# Designing a minibinder for an HMA domain-containing protein

The target is an HMA domain-containing protein from the Parcubacteria group; the sequence used may be just one of its domains. The binding site is largely helical, with aliphatic and aromatic side chains among many lysines.

Target sequence: MFTPINIILDKKKENPNFRIFNIQKKCIECEKIIFQELGIDKVKVLNIKNNIITVSCQNKTILNEIQLRKKTILNKIKTNKGYNIKNIKTV

Starting minibinder, 83 residues: SYEEEIERIKKYIQEVREDVEFIRSMIESGRVKDKKMYKEMLRFFREILEELRKEIIKMKLEGLLKEVEKLLKMIEELLKMLN

In silico complex, binder last:
């Protein structure tokens, strides 16, 4: 019995781990863009939900800088990755 | 069509390579929190790539075969690192 290529390739869509994995990839990609903008490697993107990224950092000054540069950061995320993130939530 | 199948295979291999390289970067930077999920993802990629390898051999696509075998080797190395 021959297994068609389409059957092999369609198995990817059935793995439930892909949704969680893809969210983690997007979070790391957003972290890299924030690092490129700020030059500071202490910021974590914790989650993306409803097109809002949640960002944490121990230093409040860095969180304030993220909010001041929010428009630039969101534009870079859209330009470089095509993600339409509508807001940044700092925790 | 045969050409459409080749392009689908090429695109899938590229997507897997990007995902495997992402997993590698997460392991090397010490950012893996959920080893179980990453192991399951790597085993899933291995299963699919083994099936694709059989079809790629039948189709005599030697360039793609080399790419698949390189990815399978990287996956085995990453699975060892996650133990």
């Amino acid at each position: 019995m021959f297994t068609p290529i389409n059957i092999i390739l369609d198995k990817k869509k059935e793995n439930p781990n892909f949704r969680i994995f893809n969210i983690q990839k997007k979070c790391i990609e957003c972290e890299k863009i924030i690092f490129q903008e700020l030059g500071i490697d202490k910021v974590k993107v914790l989650n993306i939900k409803n097109n809002i990224i949640t960002v944490s950092c121990q230093n409040k000054t860095i969180l304030n800088e993220i909010q001041l540069r929010k428009k630039t950061i969101l534009n870079k995320i859209k330009t470089n990755k095509g993600y339409n993130i509508k807001n940044i939530k700092t925790v | 069509s045969y050409e459409e199948e080749i392009e689908r295979i090429k695109k899938y291999i590229q997507e897997v390579r990007e995902d495997v390289e992402f997993i590698r970067s997460m392991i090397e930077s010490g950012r893996v929190k959920d080893k179980k999920m990453y192991k399951e993802m790597l085993r899933f990629f291995r299963e699919i790539l083994e099936e694709l390898r059989k079809e790629i051999i039948k189709m005599k696509l030697e360039g793609l075969l080399k790419e698949v075998e390189k990815l399978l080797k990287m996956i085995e190395e990453l699975l060892k690192m996650l133990n």

Every structure and outcome here comes from a computer model, not a laboratory measurement. Each step makes substitutions in the binder, beginning from the best design so far and being compared with it.

## Step 1

Problem: Do Lys11→Arg, Tyr12→Ile, Met37→Leu and Phe44→Val weaken the predicted interaction?

Solution: No, it is predicted to tighten, and all four carry forward. Leu37 keeps target Asn17 and Phe21 but loses Ile20. Ile12 and Val44 only graze the target where the aromatics packed, and Arg11, like the lysine, makes no lasting contact. Binder Glu47 gains target Ile8, while binder Glu15 loses its salt bridge. These contacts do not readily explain the gain.

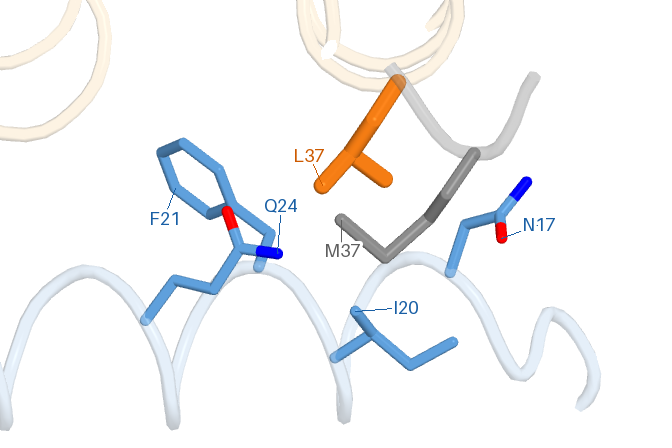
Met37→Leu near target Asn17, Ile20, Phe21 and Gln24, with the old side chain gray, the new one orange and target residues blue. Here and below, any dashes link polar atoms that lie close in one sampled model; a bond that most other predictions lack is treated as absent in the text.

## Step 2

Problem: Would one expect poorer binding with Leu37→Met and Met41→Gly?

Solution: Yes, much weaker binding is predicted, and no reliable complex emerges. In the binder's second helix, Leu37 and Met41 had covered target Asn17, Phe18 and Phe21. The starting design tolerates Met37, so suspicion falls on glycine, which lacks a side chain and destabilizes helices.

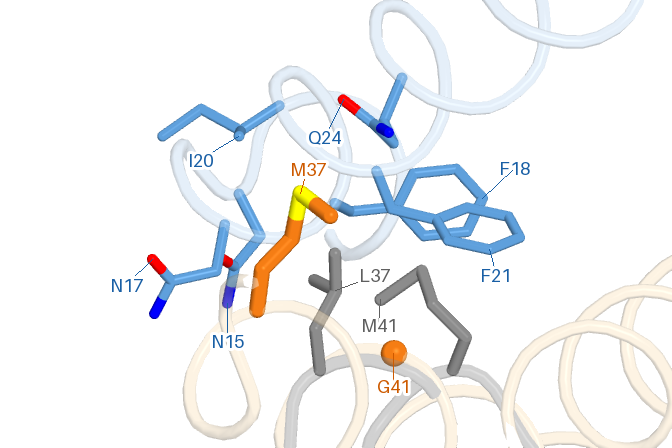
Leu37→Met and Met41→Gly near target Asn17, Phe18 and Phe21.

## Step 3

Problem: Do Arg8→Gln and Glu40→Asp improve recognition of the target?

Solution: No, predicted recognition is about the same, and neither is kept. Gln8 loses arginine's hydrogen bond to target Asn6. The shorter Asp40 still bonds to target Asn17 but no longer to Asn15. Both lost bonds appear dispensable.

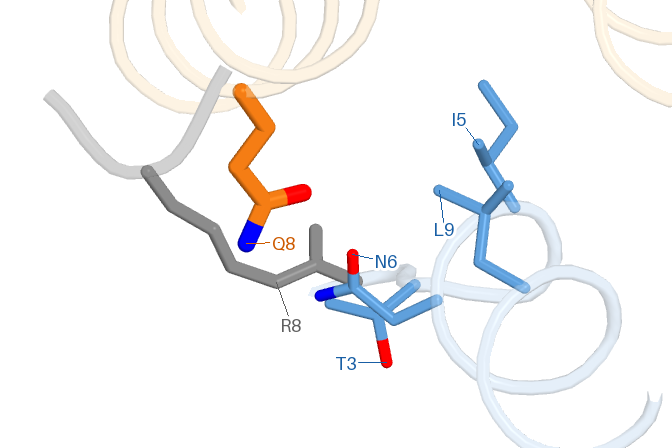
Arg8→Gln near target Ile5, Asn6 and Leu9.

## Step 4

Problem: True or false: Ser25→Ala with Ile48→Lys would favor predicted binding.

Solution: False; the pair is predicted to disfavor it. Binder Ile48 packs against target Ile5, Ile8 and Leu9, whereas lysine retains only Leu9. A charge probably suits this hydrophobic patch poorly. Ala25 loses just a glancing contact with target Lys32.

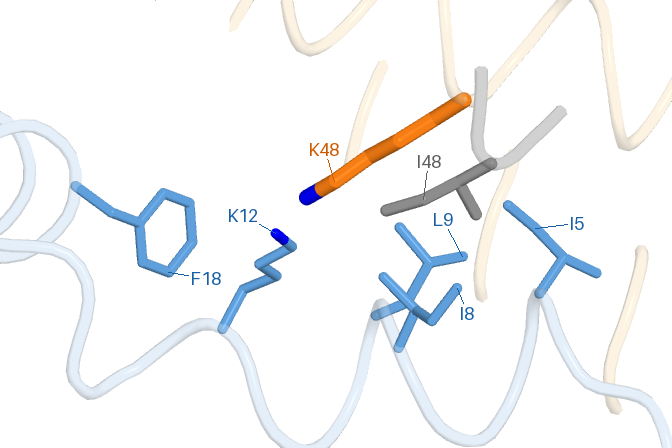
Ile48→Lys near target Ile5, Ile8, Leu9 and Lys12.

## Step 5

Problem: How do Met41→Ala and Ile48→Val affect complex formation?

Solution: It is predicted to be disfavored. Ala41 retains both of methionine's partners, target Phe18 and Phe21, but Val48 loses target Ile5 and Ile8. Valine is one carbon shorter than isoleucine, suggesting that position 48 needs reach as well as hydrophobicity.

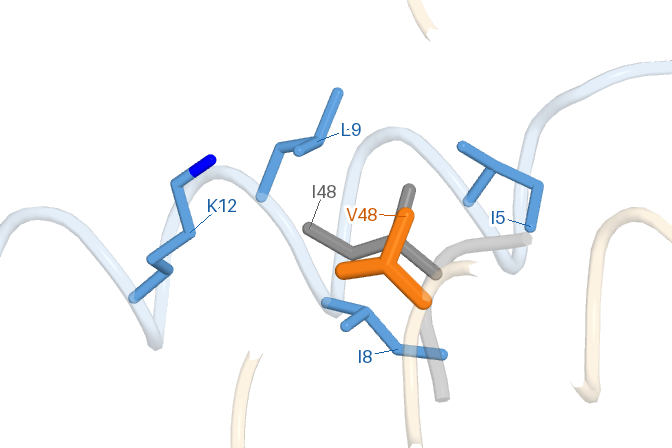
Ile48→Val near target Ile5, Ile8 and Leu9.

## Step 6

Problem: Should the combination Asp19→Lys, Tyr38→Ser, Phe45→Ala and Glu47→Lys be avoided?

Solution: Yes, predicted binding drops sharply, leaving no trustworthy arrangement. Binder Asp19 had paired with target Lys25, Tyr38 had packed on target Phe21, Phe45 had brushed target Phe18 and Phe21, and Glu47 had met target Ile8. Removing two rings while adding positive charge near a lysine-rich surface plausibly costs both packing and attraction.

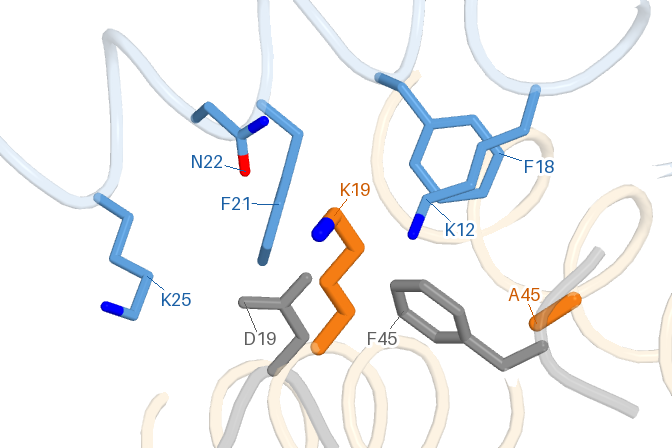
Asp19→Lys and Phe45→Ala near target Lys12, Phe18, Phe21 and Lys25.

## Step 7

Problem: Do Arg8→Gly, Leu37→Ile, Glu40→Asn and Met41→Tyr weaken the interaction?

Solution: Yes, they are predicted to weaken it greatly. Positions 8, 37 and 40 all lose steady contact with the target. Tyr41 trades target Phe18 for Asn17, and binder Tyr38 leaves target Phe21. The added ring may crowd this region, though the blame cannot be apportioned.

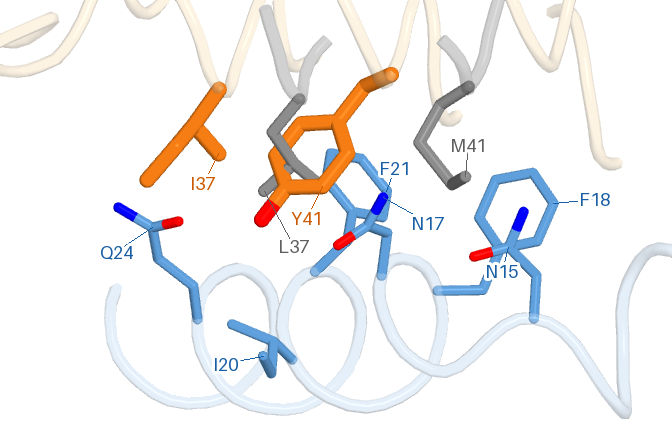
Met41→Tyr and Leu37→Ile near target Asn17, Phe18, Ile20 and Phe21.

## Step 8

Problem: Would one expect poorer binding with Asp19→Glu, Glu40→Thr, Glu51→Leu and Leu52→Met?

Solution: Yes, the model predicts weaker binding. Glu19 preserves the salt bridge to target Lys25 but leaves Phe21. Thr40 touches target Asn17 without glutamate's hydrogen bonds. Leu51 and Met52 keep target Ile8 and Ile5, respectively, while binder Ile48 loses that Ile5. Several small losses may add up.

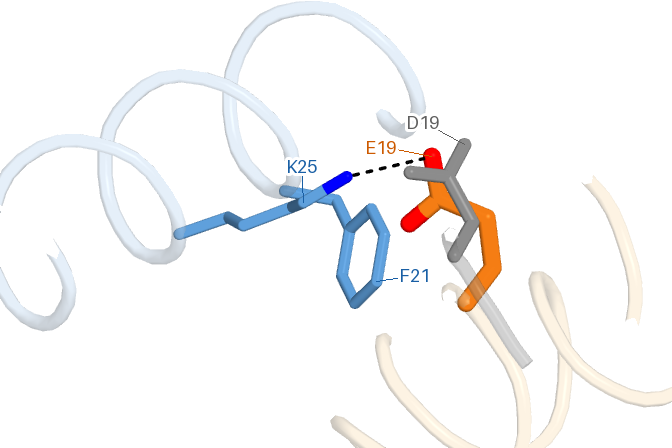
Asp19→Glu near target Phe21 and Lys25.

## Step 9

Problem: Do Phe22→Gln, Met41→Tyr, Ile48→Val and Glu51→Gln improve recognition?

Solution: No, predicted recognition is far worse, and the model cannot place the binder confidently. Phe22, in the binder's first helix, had spanned target Phe21, Lys25 and Ile28, a surface that polar glutamine probably covers poorly. Tyr41 and Val48 have both appeared in poorer designs, and Glu51 had contacted target Ile8, so no single cause stands out.

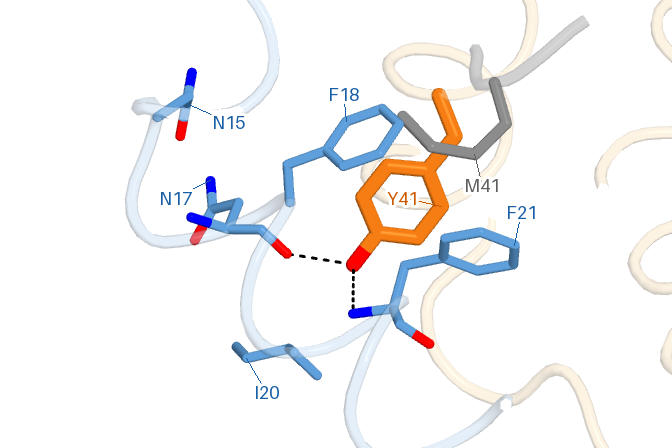
Met41→Tyr near target Asn17, Phe18 and Phe21.

## Step 10

Problem: True or false: Glu18→Asp, Asp19→Thr, Ser29→Glu and Phe45→Glu would favor predicted binding.

Solution: True, as modelled, and all four carry forward. Thr19 keeps target Phe21, while the previously uninvolved position 18 takes over the salt bridge to target Lys25, despite lying near target Glu29. The binder's own Glu29 makes a new pair with target Lys32. Glu45 replaces a lightly touching ring and pairs with target Lys12. Better charge matching likely explains the gain.

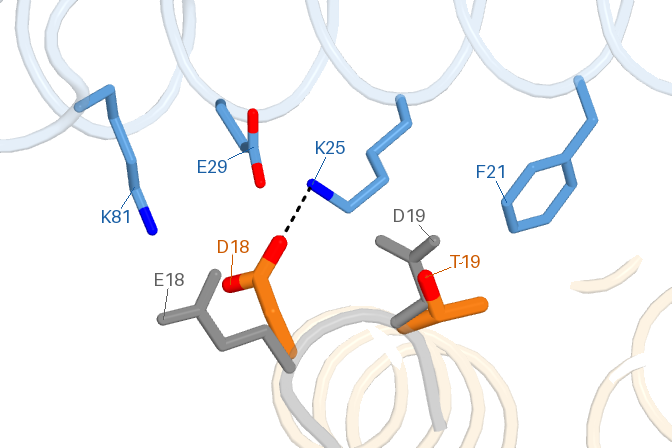
Asp19→Thr and Glu18→Asp near target Phe21, Lys25, Glu29 and Lys81.

## Step 11

Problem: How do Met41→Ala, Glu50→Arg, Glu51→Ala and Glu69→Asp affect complex formation?

Solution: It is predicted to stay about the same, so none is kept. Ala41 holds target Phe18 and Phe21, and binder Leu37, Glu45 and Ile48 gain packing. Ala51, however, loses target Pro4 and only skims Ile5 and Ile8. Positions 50 and 69 stay off the interface. Gains and losses may cancel.

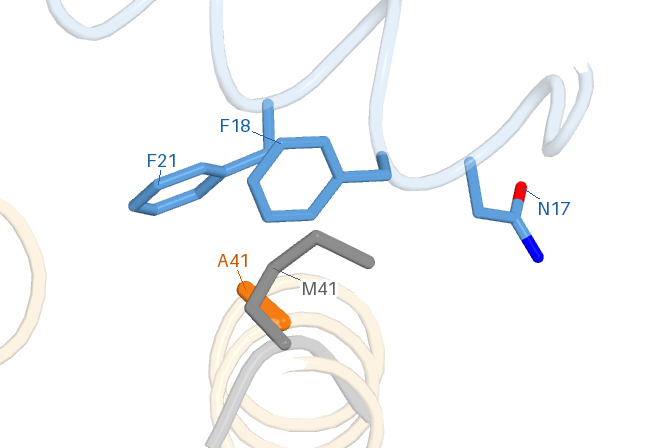
Met41→Ala near target Asn17, Phe18 and Phe21.

## Step 12

Problem: Should Met41→Ala with Ile56→Thr be avoided?

Solution: No, the pair boosts predicted binding and carries forward. Ala41 again keeps target Phe18 and Phe21, while binder Leu37 gains target Ile20, Glu45 gains target Phe18, and Ile48 gains target Lys12. The same gains accompany alanine in step 11, suggesting that it lets the helix settle closer. Neither isoleucine nor threonine at position 56 steadily contacts the target, but an indirect effect remains possible.

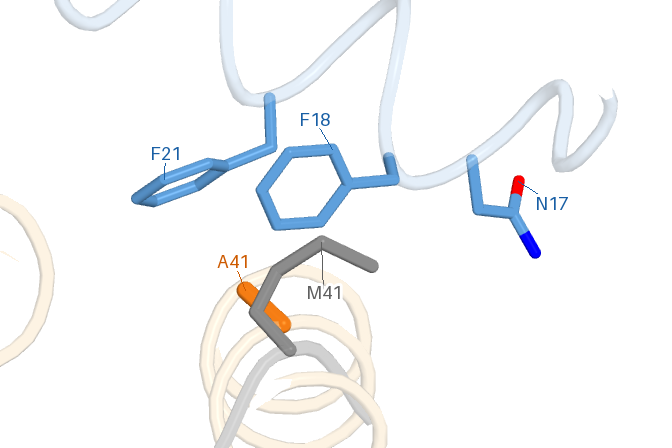
Met41→Ala beside target Asn17, Phe18 and Phe21.

## Step 13

Problem: Do Glu5→Arg and Glu50→Arg weaken the interaction?

Solution: No, the predicted interaction is essentially unaffected, and neither is kept. Neither position steadily touches the target before or after, which probably explains why charge reversal is tolerated.

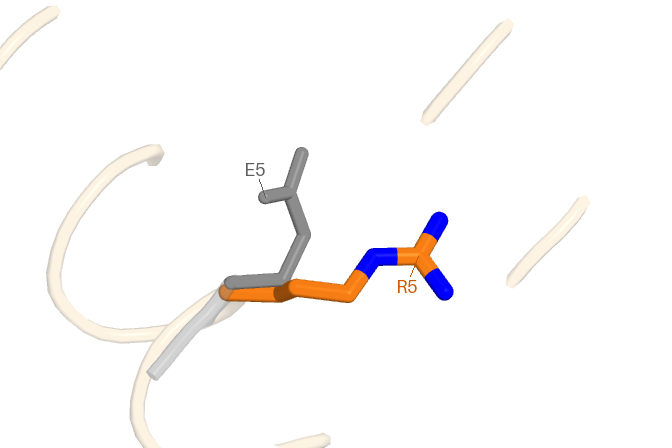
Glu5→Arg, with no target residue near enough to draw.

## Step 14

Problem: Would one expect poorer binding with Arg31→Gln, Leu37→Asn, Glu40→Ser and Glu47→Leu?

Solution: Yes, weaker binding is predicted. Gln31, in a binder loop, loses the salt bridge to target Glu31, and Leu47 loses the one to target Lys11. Ser40 drops the hydrogen bond to target Asn15. Polar Asn37 only skims the surface where leucine packed against target Asn17, Ile20 and Phe21. Any of these losses could contribute.

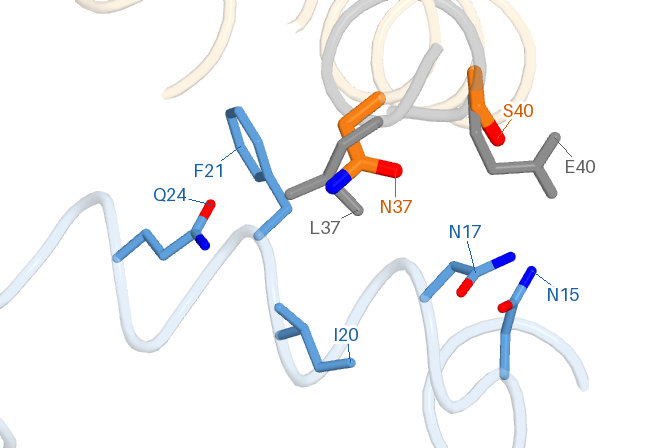
Leu37→Asn and Glu40→Ser near target Asn15, Asn17, Ile20 and Phe21.

## Step 15

Problem: Do Tyr38→Asn, Ala41→Met, Glu47→Asp and Glu51→Gln improve recognition?

Solution: No, predicted recognition worsens. Asn38 has little of tyrosine's contact with target Phe21, and Gln51 loses target Ile8. Asp47 no longer pairs with target Lys11, presumably being too short. With Met41 restored, the three packing gains of step 12 disappear.

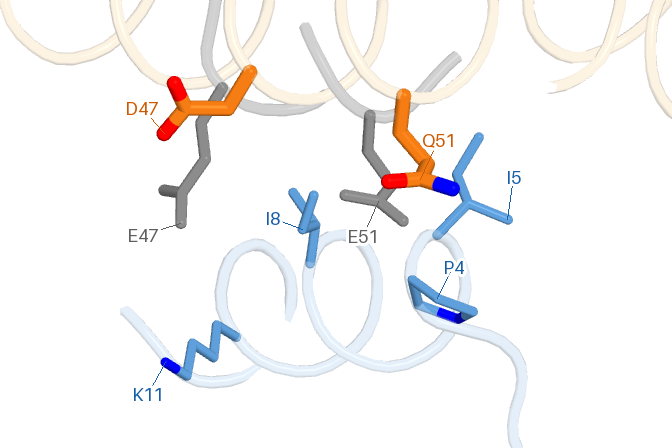
Glu51→Gln and Glu47→Asp near target Pro4, Ile5, Ile8 and Lys11.

## Step 16

Problem: True or false: Glu45→Gln with Glu47→Gly would favor predicted binding.

Solution: False; the pair is predicted to disfavor it. Gln45 keeps target Phe18 but loses the salt bridge to Lys12. Gly47 gives up both target Ile8 and the bridge to Lys11, and may loosen the helix. The charges appear useful, although their effects are not separated.

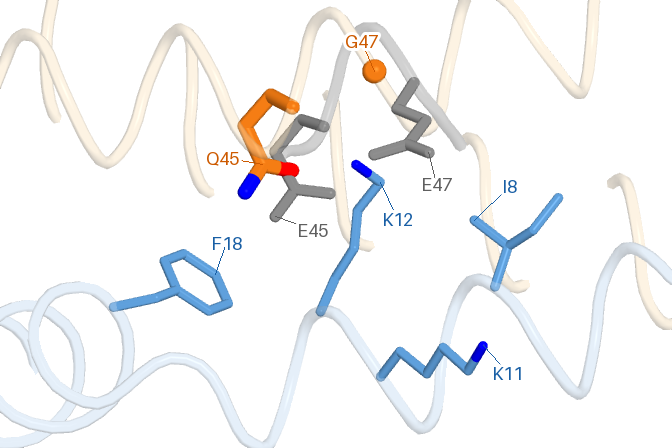
Glu45→Gln and Glu47→Gly near target Ile8, Lys11, Lys12 and Phe18.

## The resulting design

The best design overall comes from step 12 and also carries the substitutions of steps 1 and 10. Its interface is confidently modelled, and its predicted binding is far better than the starting design's.

Final sequence: SYEEEIERIKRIIQEVRDTVEFIRSMIEEGRVKDKKLYKEALRVEREILEELRKETIKMKLEGLLKEVEKLLKMIEELLKMLN

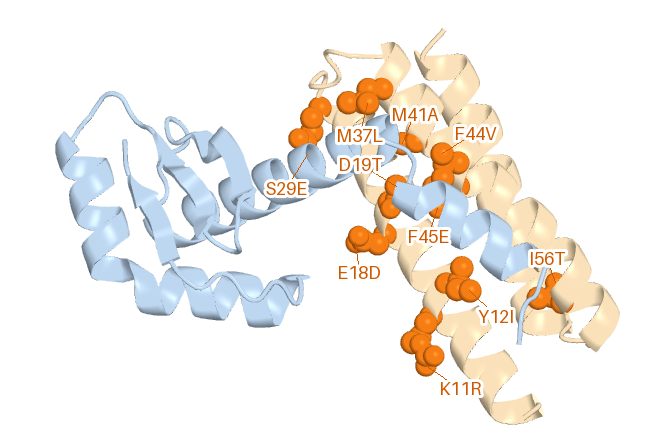
The final complex, with the target pale blue, the binder pale orange and side chains that differ from the start as orange spheres.

## What this target wants

The predictions favor packing around target Phe21, supplied by binder Thr19, Phe22, Ile23, Leu37 and Tyr38, with a small alanine at 41 against target Phe18 and Phe21. Along target Pro4, Ile5, Ile8 and Leu9, they favor side chains with reach: binder Ile48, Glu51 and Leu52.

They also favor acids facing the target's lysines: binder Asp18 with Lys25 and Lys81, Glu29 with Lys32, Glu45 with Lys12, and Glu47 with Lys11. Binder Arg31 complements target Glu31.

Predicted binding is poorer in designs with glycine or tyrosine at binder position 41, lysine or valine at 48, polar replacements at 22, 37 or 38, or lost salt bridges at 45 and 47. Because substitutions come in groups, each of these individual preferences remains an inference.